Interviewer: The site on this HPt domain-containing protein is mostly helical, with greasy side chains lying close to charged and polar ones. How does a nanobody cover the first kind without stranding the second away from water?

The target sequence is MTSKPNMSNIQAMSRGNKTFEDALLTVVRQELPEEILVFEECIAHLRWMDAAECVHKIKHKISLLGMEEAFLRAEEYENQLKKGESFGEVEFRKLLDSMKTFLEL

The starting nanobody is QVQLQESGGGSVQPGGSLTLSCAASGYNLSDYVFGWFRQAPGKENEGVAAIYNKIGTTTYADSVKGRFTISRDNAKDTVYLRMNSLKPEDTAIYYCASINIHSVDPDGGAYWGQGTQVTVSS

Co-folded model of the target and the binder:
Amino acid sequence: MTSKPNMSNIQAMSRGNKTFEDALLTVVRQELPEEILVFEECIAHLRWMDAAECVHKIKHKISLLGMEEAFLRAEEYENQLKKGESFGEVEFRKLLDSMKTFLEL
Amino acid sequence: QVQLQESGGGSVQPGGSLTLSCAASGYNLSDYVFGWFRQAPGKENEGVAAIYNKIGTTTYADSVKGRFTISRDNAKDTVYLRMNSLKPEDTAIYYCASINIHSVDPDGGAYWGQGTQVTVSS
């Protein structure tokens, strides 16, 4: 189960300054698509350790979008990938879709 | 931990220019957003400009677009705010700010300098 993306953490980190909120959103919009593409490539080639590195980067974007429960689920998935397991992939992909929808990607 | 030091403030006439500098020190600065905000007497804080250090993407407040330019020199770990066409309403204390995009602690991921005064008057 995943939380919905939201602005609460970005707003707190920006101390309410709109220009900094927009800058942080821009960072996520710029980096997340590339991180997802690399993740998909790693999964397609069964490179589980490299996929775990992608999940590690993506989970920081999950944190920026205020999804504390989803962050913990992403950590569990990252750990499964480090063990050569693929459990949690379907749930993680649903989370990625929700993030892309929120960010209008 | 990031430390920030502003410089370059001063007094100018309307229409003048100033360049502010913010020297940053710390580890892994590439994952930081750096920027400037300002505090004028009797007004709320206003974010002015921001730059994502890794890529160089910039964001500006509508009030300064076309007049201010934020830039960085990663070899010197310094961020600049070039302010042109200054107006009396730009008078404020300008603060350098940084935000670690990888921090999970909202308060622990943001740092602020001590500020530098910019005064625009005839």

Designer: It has to match both shape and chemistry. Every structure and every change in binding here comes from a computational model judging predicted interfaces, and none is measured. Numbering runs sequentially along each chain, without an antibody scheme.

At the start, the binder's A50, A97, I99 and W112 surround the target's F20. The binder's CDR2 loop reaches the target's V27, Q30 and E31, while CDR3 extends to M13 and H60.

Interviewer: The first round is Y52H, in CDR2. What happens?

Designer: It is predicted to bind far worse. The binder's Y52 rests against the target's V27 and E31 and hydrogen-bonds to E31. Histidine keeps only the V27 contact, probably because it is too short to replace the tyrosine hydroxyl. Nearby, the binder's K54 loses its salt bridge to E31, and T57 no longer packs against the target's Q30.

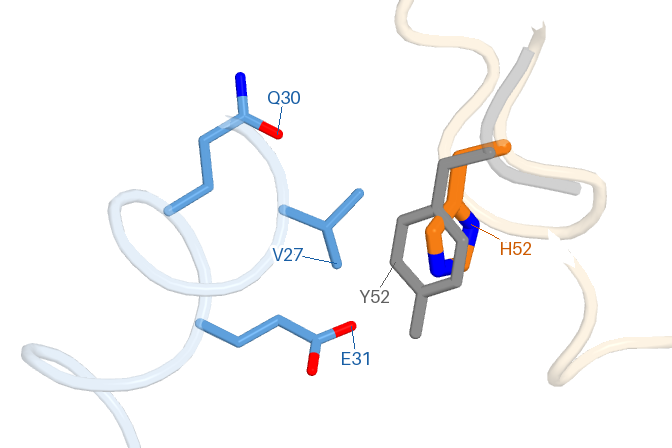
Y52H beside the target's V27, Q30 and E31, with the old side chain gray, the new one orange and target residues blue. In every panel, a dashed line is a polar contact in that particular model; the discussion ignores those that don't recur across predictions.

Interviewer: What about H102Y, in CDR3?

Designer: That is predicted to be harmless, with no real gain. Either ring lies against the target's H60, so the two seem interchangeable here. The starting design remains the current lead.

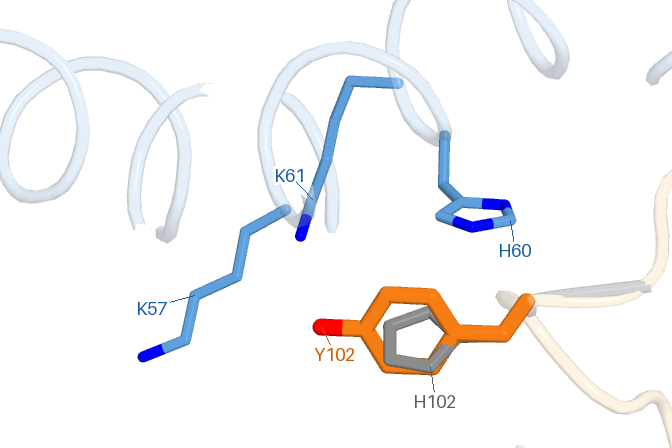
H102Y with the target's K57, H60 and K61.

Interviewer: And I55R, in CDR2?

Designer: The calculation favors it, and it becomes the current lead. Isoleucine only grazes the target's Q30, whereas arginine forms salt bridges with the target's E31 and E34. A long, positive side chain suits these glutamates on neighboring helical turns, which seems to outweigh the binder's V33 losing its packing against the target's L24.

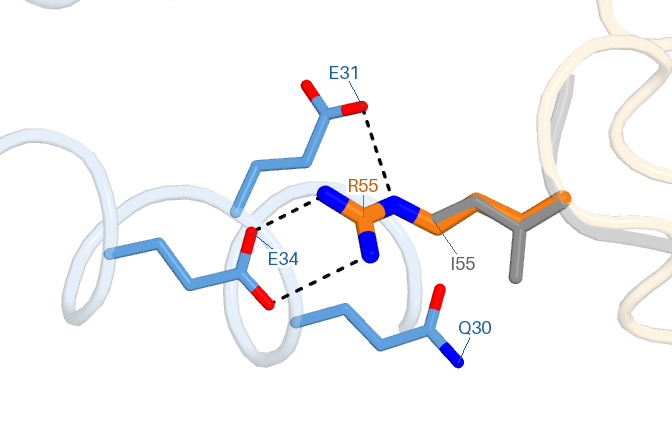
I55R with the target's Q30, E31 and E34.

Interviewer: With R55 in place, how does A110M in CDR3 fare?

Designer: It gives a better predicted binder and is carried forward too. Alanine scarcely reaches the target's M13 and R15. Methionine settles against S14, R15 and F20, and the binder's I99 also picks up S14. Some contacts go, including the binder's F37 with the target's F20 and V104 with the target's F71, but filling the space beside F20 with a flexible, nonpolar chain apparently matters more.

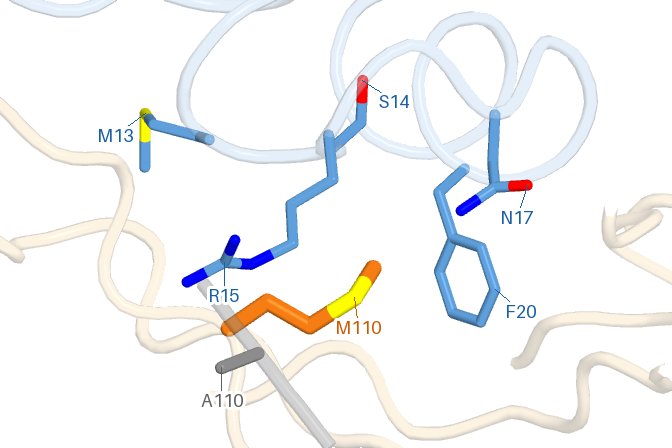
A110M with the target's M13, S14, R15, N17 and F20.

Interviewer: What does M110E do at that same position?

Designer: It is predicted to bind worse than the current lead. Glutamate makes a salt bridge with the target's R15 but gives up S14 and F20. I infer that an ion pair here is worth less than nonpolar cover for the phenylalanine ring. Methionine stays.

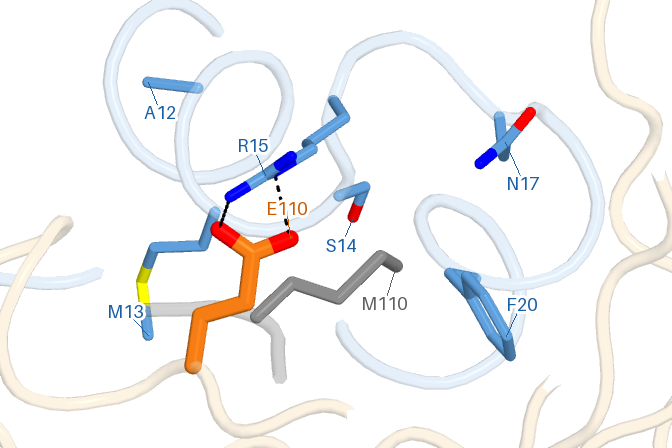
M110E with the target's M13, S14, R15 and F20.

Interviewer: How about P106L, also in CDR3?

Designer: This mutation is disfavored by the calculation. In the current lead, proline has no lasting contact with the target, and leucine merely brushes the target's N9. The binder even gains contacts elsewhere, including a backbone hydrogen bond from M110 to the target's M13, so the contacts don't explain the result. Proline's rigidity may help shape the loop.

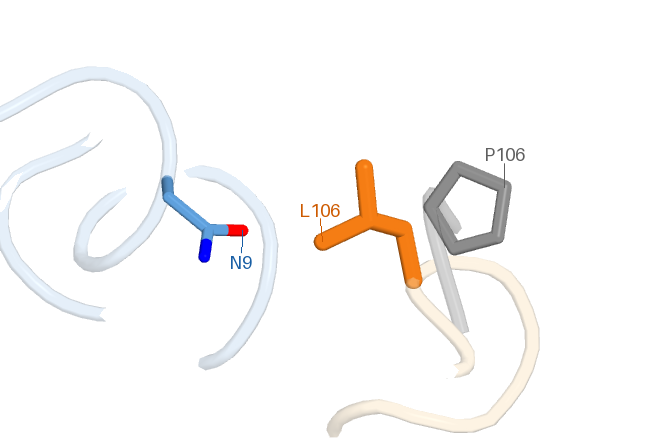
P106L near the target's N9.

Interviewer: What comes of A50P, at the base of CDR2?

Designer: A much poorer predicted binder. Alanine sits against the target's F20, and proline extends that to T19 and A23. However, the binder's A97 loses F20, and I99 loses the target's S14. Proline removes a backbone NH and constrains the strand, so it may distort the surface that receives F20.

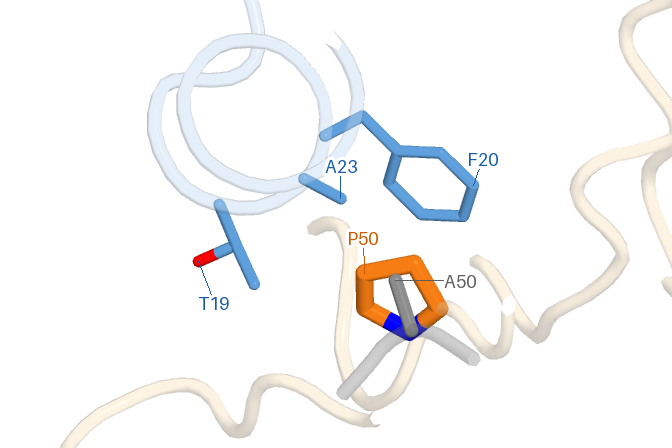
A50P with the target's T19, F20 and A23.

Interviewer: Next is V33W, in CDR1.

Designer: The calculation strongly disfavors it. Valine lightly touches the target's F20, A23, L24 and V27. Tryptophan presses on F20, A23 and L24, but the whole binder shifts. Its G47 loses a backbone hydrogen bond to the target's T19, while T57 and T59 lose packing against the target's Q30 and T19, respectively. The large ring probably cannot fit without displacing them.

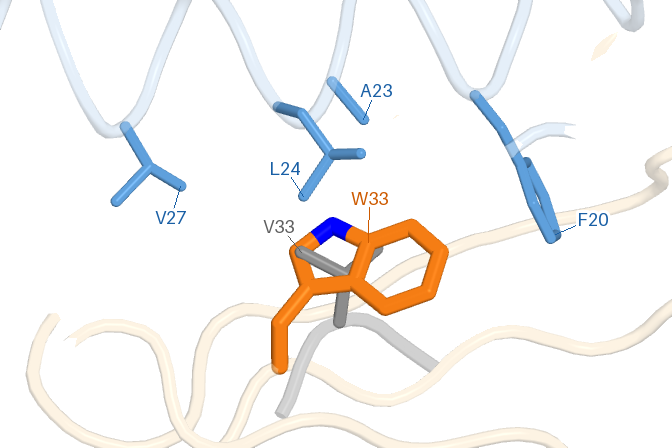
V33W with the target's F20, A23, L24 and V27.

Interviewer: And V33I?

Designer: Predicted binding is essentially unchanged, so the current lead keeps valine. Isoleucine makes firmer contact with the target's A23, L24 and V27. There seems to be room for one more carbon, though little reward for it.

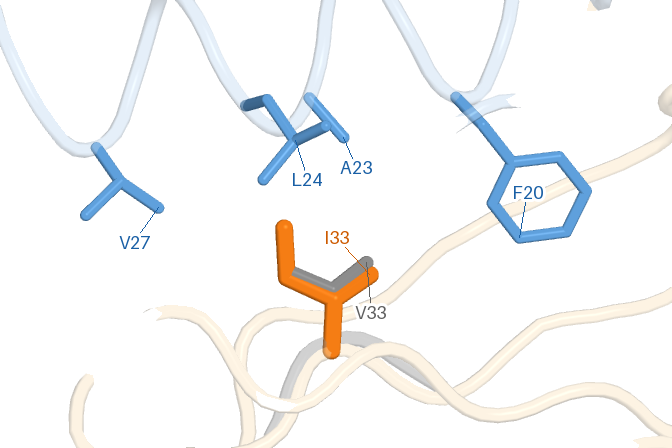
V33I with the target's F20, A23, L24 and V27.

Interviewer: Returning to position 50, what does A50S do?

Designer: It is predicted to be harmful. Serine still touches the target's F20, and the binder's T59 trades packing against the target's T19 for a hydrogen bond to its backbone. A hydroxyl is probably a less suitable neighbor for the ring than alanine's methyl. Taken with proline, this suggests a need for something small and nonpolar that leaves the backbone alone.

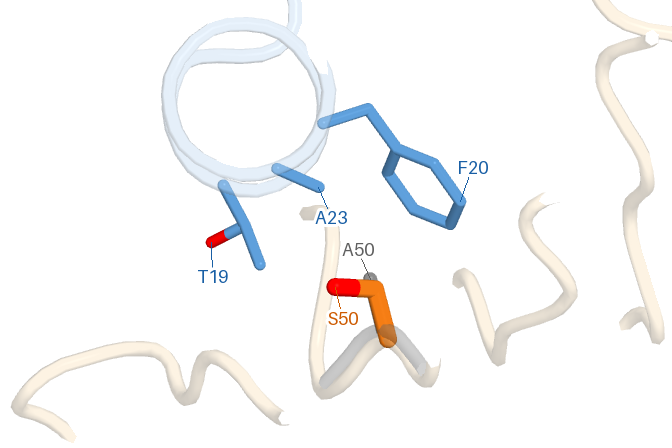
A50S with the target's T19, F20 and A23.

Interviewer: How does Y52K turn out?

Designer: Binding is predicted to be far worse. Lysine keeps tyrosine's contact with the target's V27 and replaces the hydrogen bond to E31 with a salt bridge. Meanwhile, the binder's K54 and R55 lose their own bridges to E31. The new charge appears to take over a partner that was already engaged.

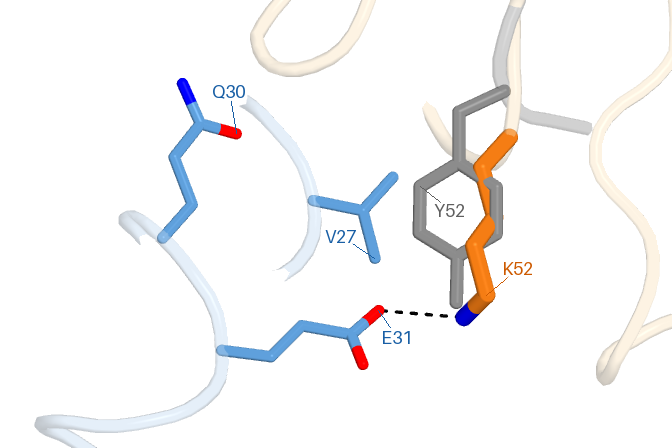
Y52K with the target's V27, Q30 and E31.

Interviewer: What about A97L, where CDR3 begins?

Designer: That makes a poorer predicted binder. Leucine contacts the target's F20 just as alanine does, but the binder's M110 loses F20, I99 loses the target's S14, and T59 loses the target's T19. Although the binder's F37 gains F20, the extra bulk seems to crowd out useful packing.

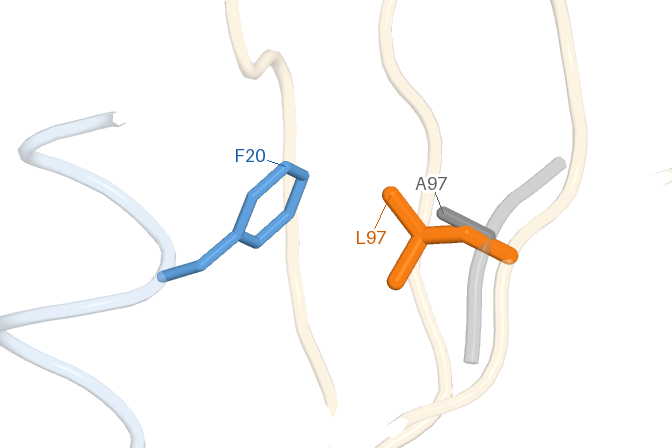
A97L beside the target's F20.

Interviewer: And G35S, in CDR1?

Designer: It is predicted to be very harmful. Glycine is only just in touch with the target's F20. Serine contacts the ring directly, as the binder's F37 now does, while A50 and A97 lose it. Glycine's lack of a side chain probably leaves the hollow that F20 occupies, so even a small addition can unseat the ring.

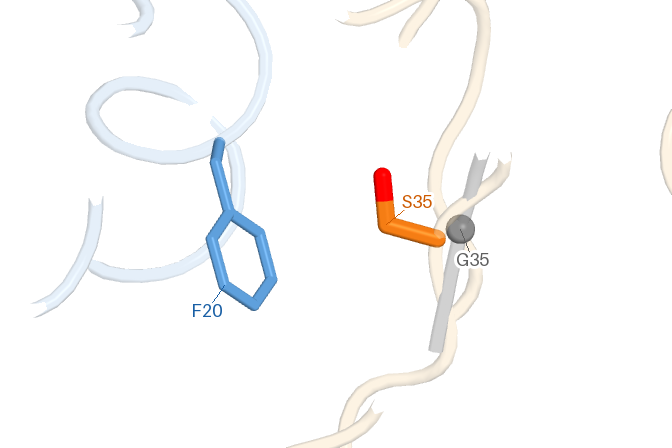
G35S beside the target's F20.

Interviewer: Back in CDR3, what does G108L do?

Designer: The calculation is indifferent to it. Glycine skims the target's A12 and M13, and leucine finds no consistent partner. The binder's P106 gains contact with the target's N9 and A12, without a net benefit.

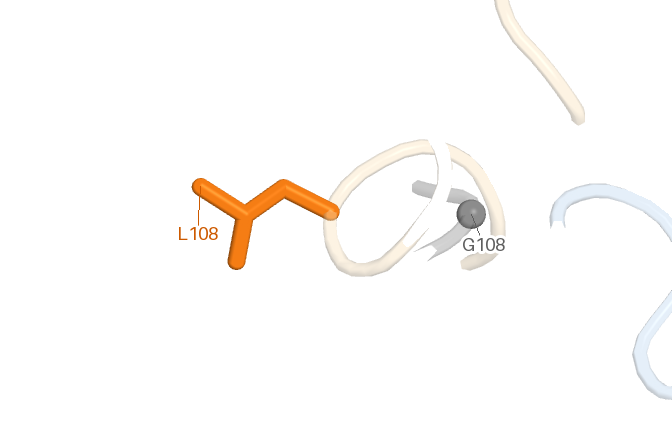
G108L, with the old binder laid onto the new pose and no target residue close enough to draw.

Interviewer: And G108D?

Designer: Also predicted to be harmless, and also left out of the current lead. Aspartate has no stable target contact either. The binder's P106 gains the target's N9, while I99 loses the target's S14. Since greasy and charged residues fare alike, this side chain probably faces solvent.

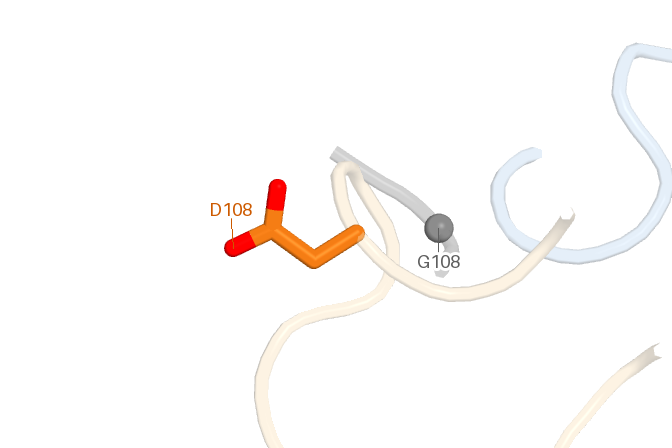
G108D, with the old binder overlaid on the new pose and no target residue near enough to show.

Interviewer: What is the outcome for Y52R?

Designer: It is predicted to bind about as well as the current lead, which keeps tyrosine. Like lysine, arginine touches the target's V27 and forms a salt bridge with E31, while the binder's K54 and R55 lose theirs. These contacts therefore don't explain why lysine fares so much worse, and competition for E31 cannot be the whole story. Perhaps arginine's flat, far-reaching end mimics tyrosine better than lysine or the shorter histidine can.

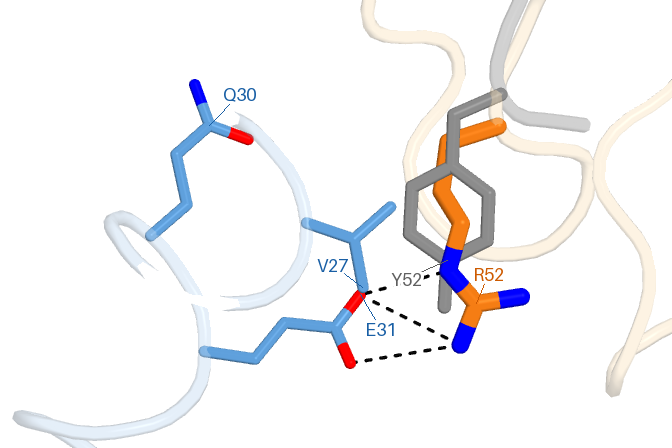
Y52R with the target's V27, Q30 and E31.

Interviewer: How does I101F, in CDR3, compare?

Designer: It is predicted to bind worse. Isoleucine sits loosely among the target's M13, L24, V27, E31 and L64. Phenylalanine lies firmly against L24, V27, V28, K61 and L64, and the binder's M110 gains a backbone hydrogen bond with the target's M13. Nothing in those contacts accounts for the decline, though the ring might introduce strain.

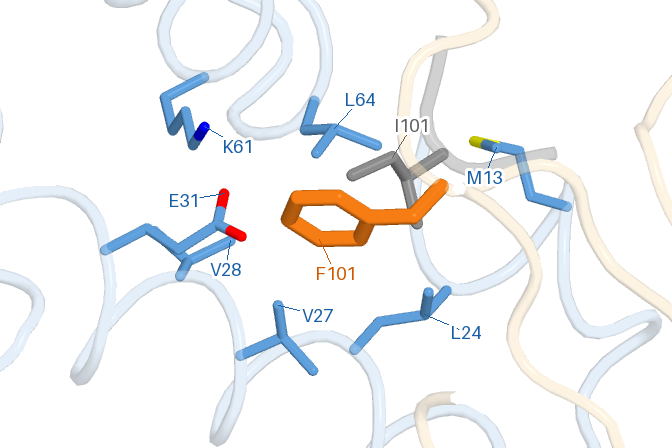
I101F with the target's L24, V27, V28, K61 and L64.

Interviewer: And V33T?

Designer: That yields a far poorer predicted binder. Threonine has nearly valine's shape and still brushes the target's A23, L24 and V27, but it brings a hydroxyl to that nonpolar patch. The binder's I101 gains packing there, while K54 loses its bridge to the target's E31, and T59 and I99 lose the target's T19 and S14. Alongside isoleucine and tryptophan, this suggests that both polarity and size matter.

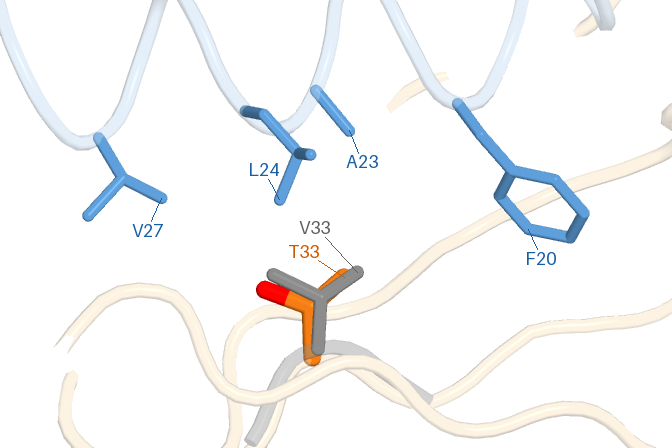
V33T with the target's F20, A23, L24 and V27.

Interviewer: What happens with G35K?

Designer: The calculation disfavors it heavily. Where glycine lightly touches the target's F20, lysine leaves the complex without a reliable predicted arrangement, so I can't describe new contacts. A long, charged chain in the space for F20 would plausibly be disruptive, consistent with the serine result.

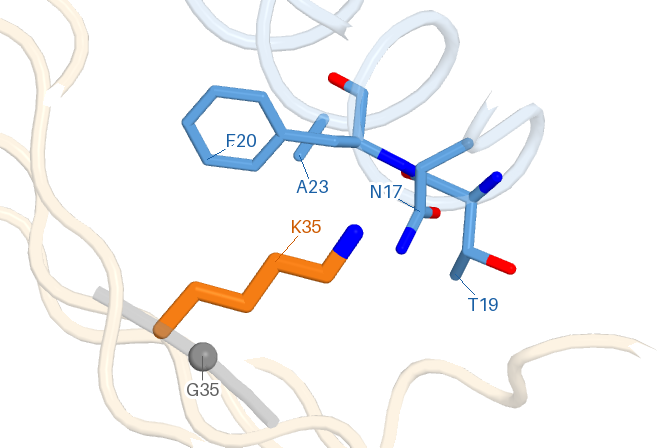
G35K with the target's N17, T19, F20 and A23.

Interviewer: Which design comes out best overall?

Designer: The one carrying I55R/A110M. It is predicted to bind far better than the starting nanobody, and its interface is modelled with confidence.

Its sequence is QVQLQESGGGSVQPGGSLTLSCAASGYNLSDYVFGWFRQAPGKENEGVAAIYNKRGTTTYADSVKGRFTISRDNAKDTVYLRMNSLKPEDTAIYYCASINIHSVDPDGGMYWGQGTQVTVSS

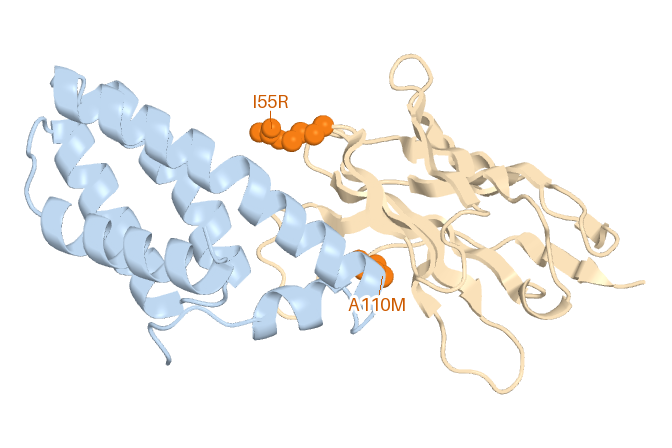
The whole final complex, with the target pale blue, the binder pale orange and the side chains changed by I55R/A110M as orange spheres.

Interviewer: So what does this target want from a binder?

Designer: The predictions favor a roomy, nonpolar seat for the target's F20. On the binder, that means no side chain at G35, small ones at A50 and A97, and longer hydrophobic ones at I99 and M110. Valine or isoleucine suits position 33, facing the target's A23, L24 and V27.

At the acidic end, they favor the binder's R55 reaching the target's E31 and E34, with K54 also pairing with E31. Position 52 takes tyrosine, or arginine about equally. The binder's G47 and T59 hold the target's T19, T57 meets Q30 and W112 meets R15, though no mutation tests those positions. Binder positions 102 and 108 tolerate the substitutions tried.

The predictions argue against bulk or polarity around F20, proline at 50, tryptophan or threonine at 33, histidine or lysine at 52, phenylalanine at 101 and leucine in place of P106. A new contact or salt bridge is not enough by itself: the favored mutations give an underused position a chemically suitable partner while leaving F20 room to sit.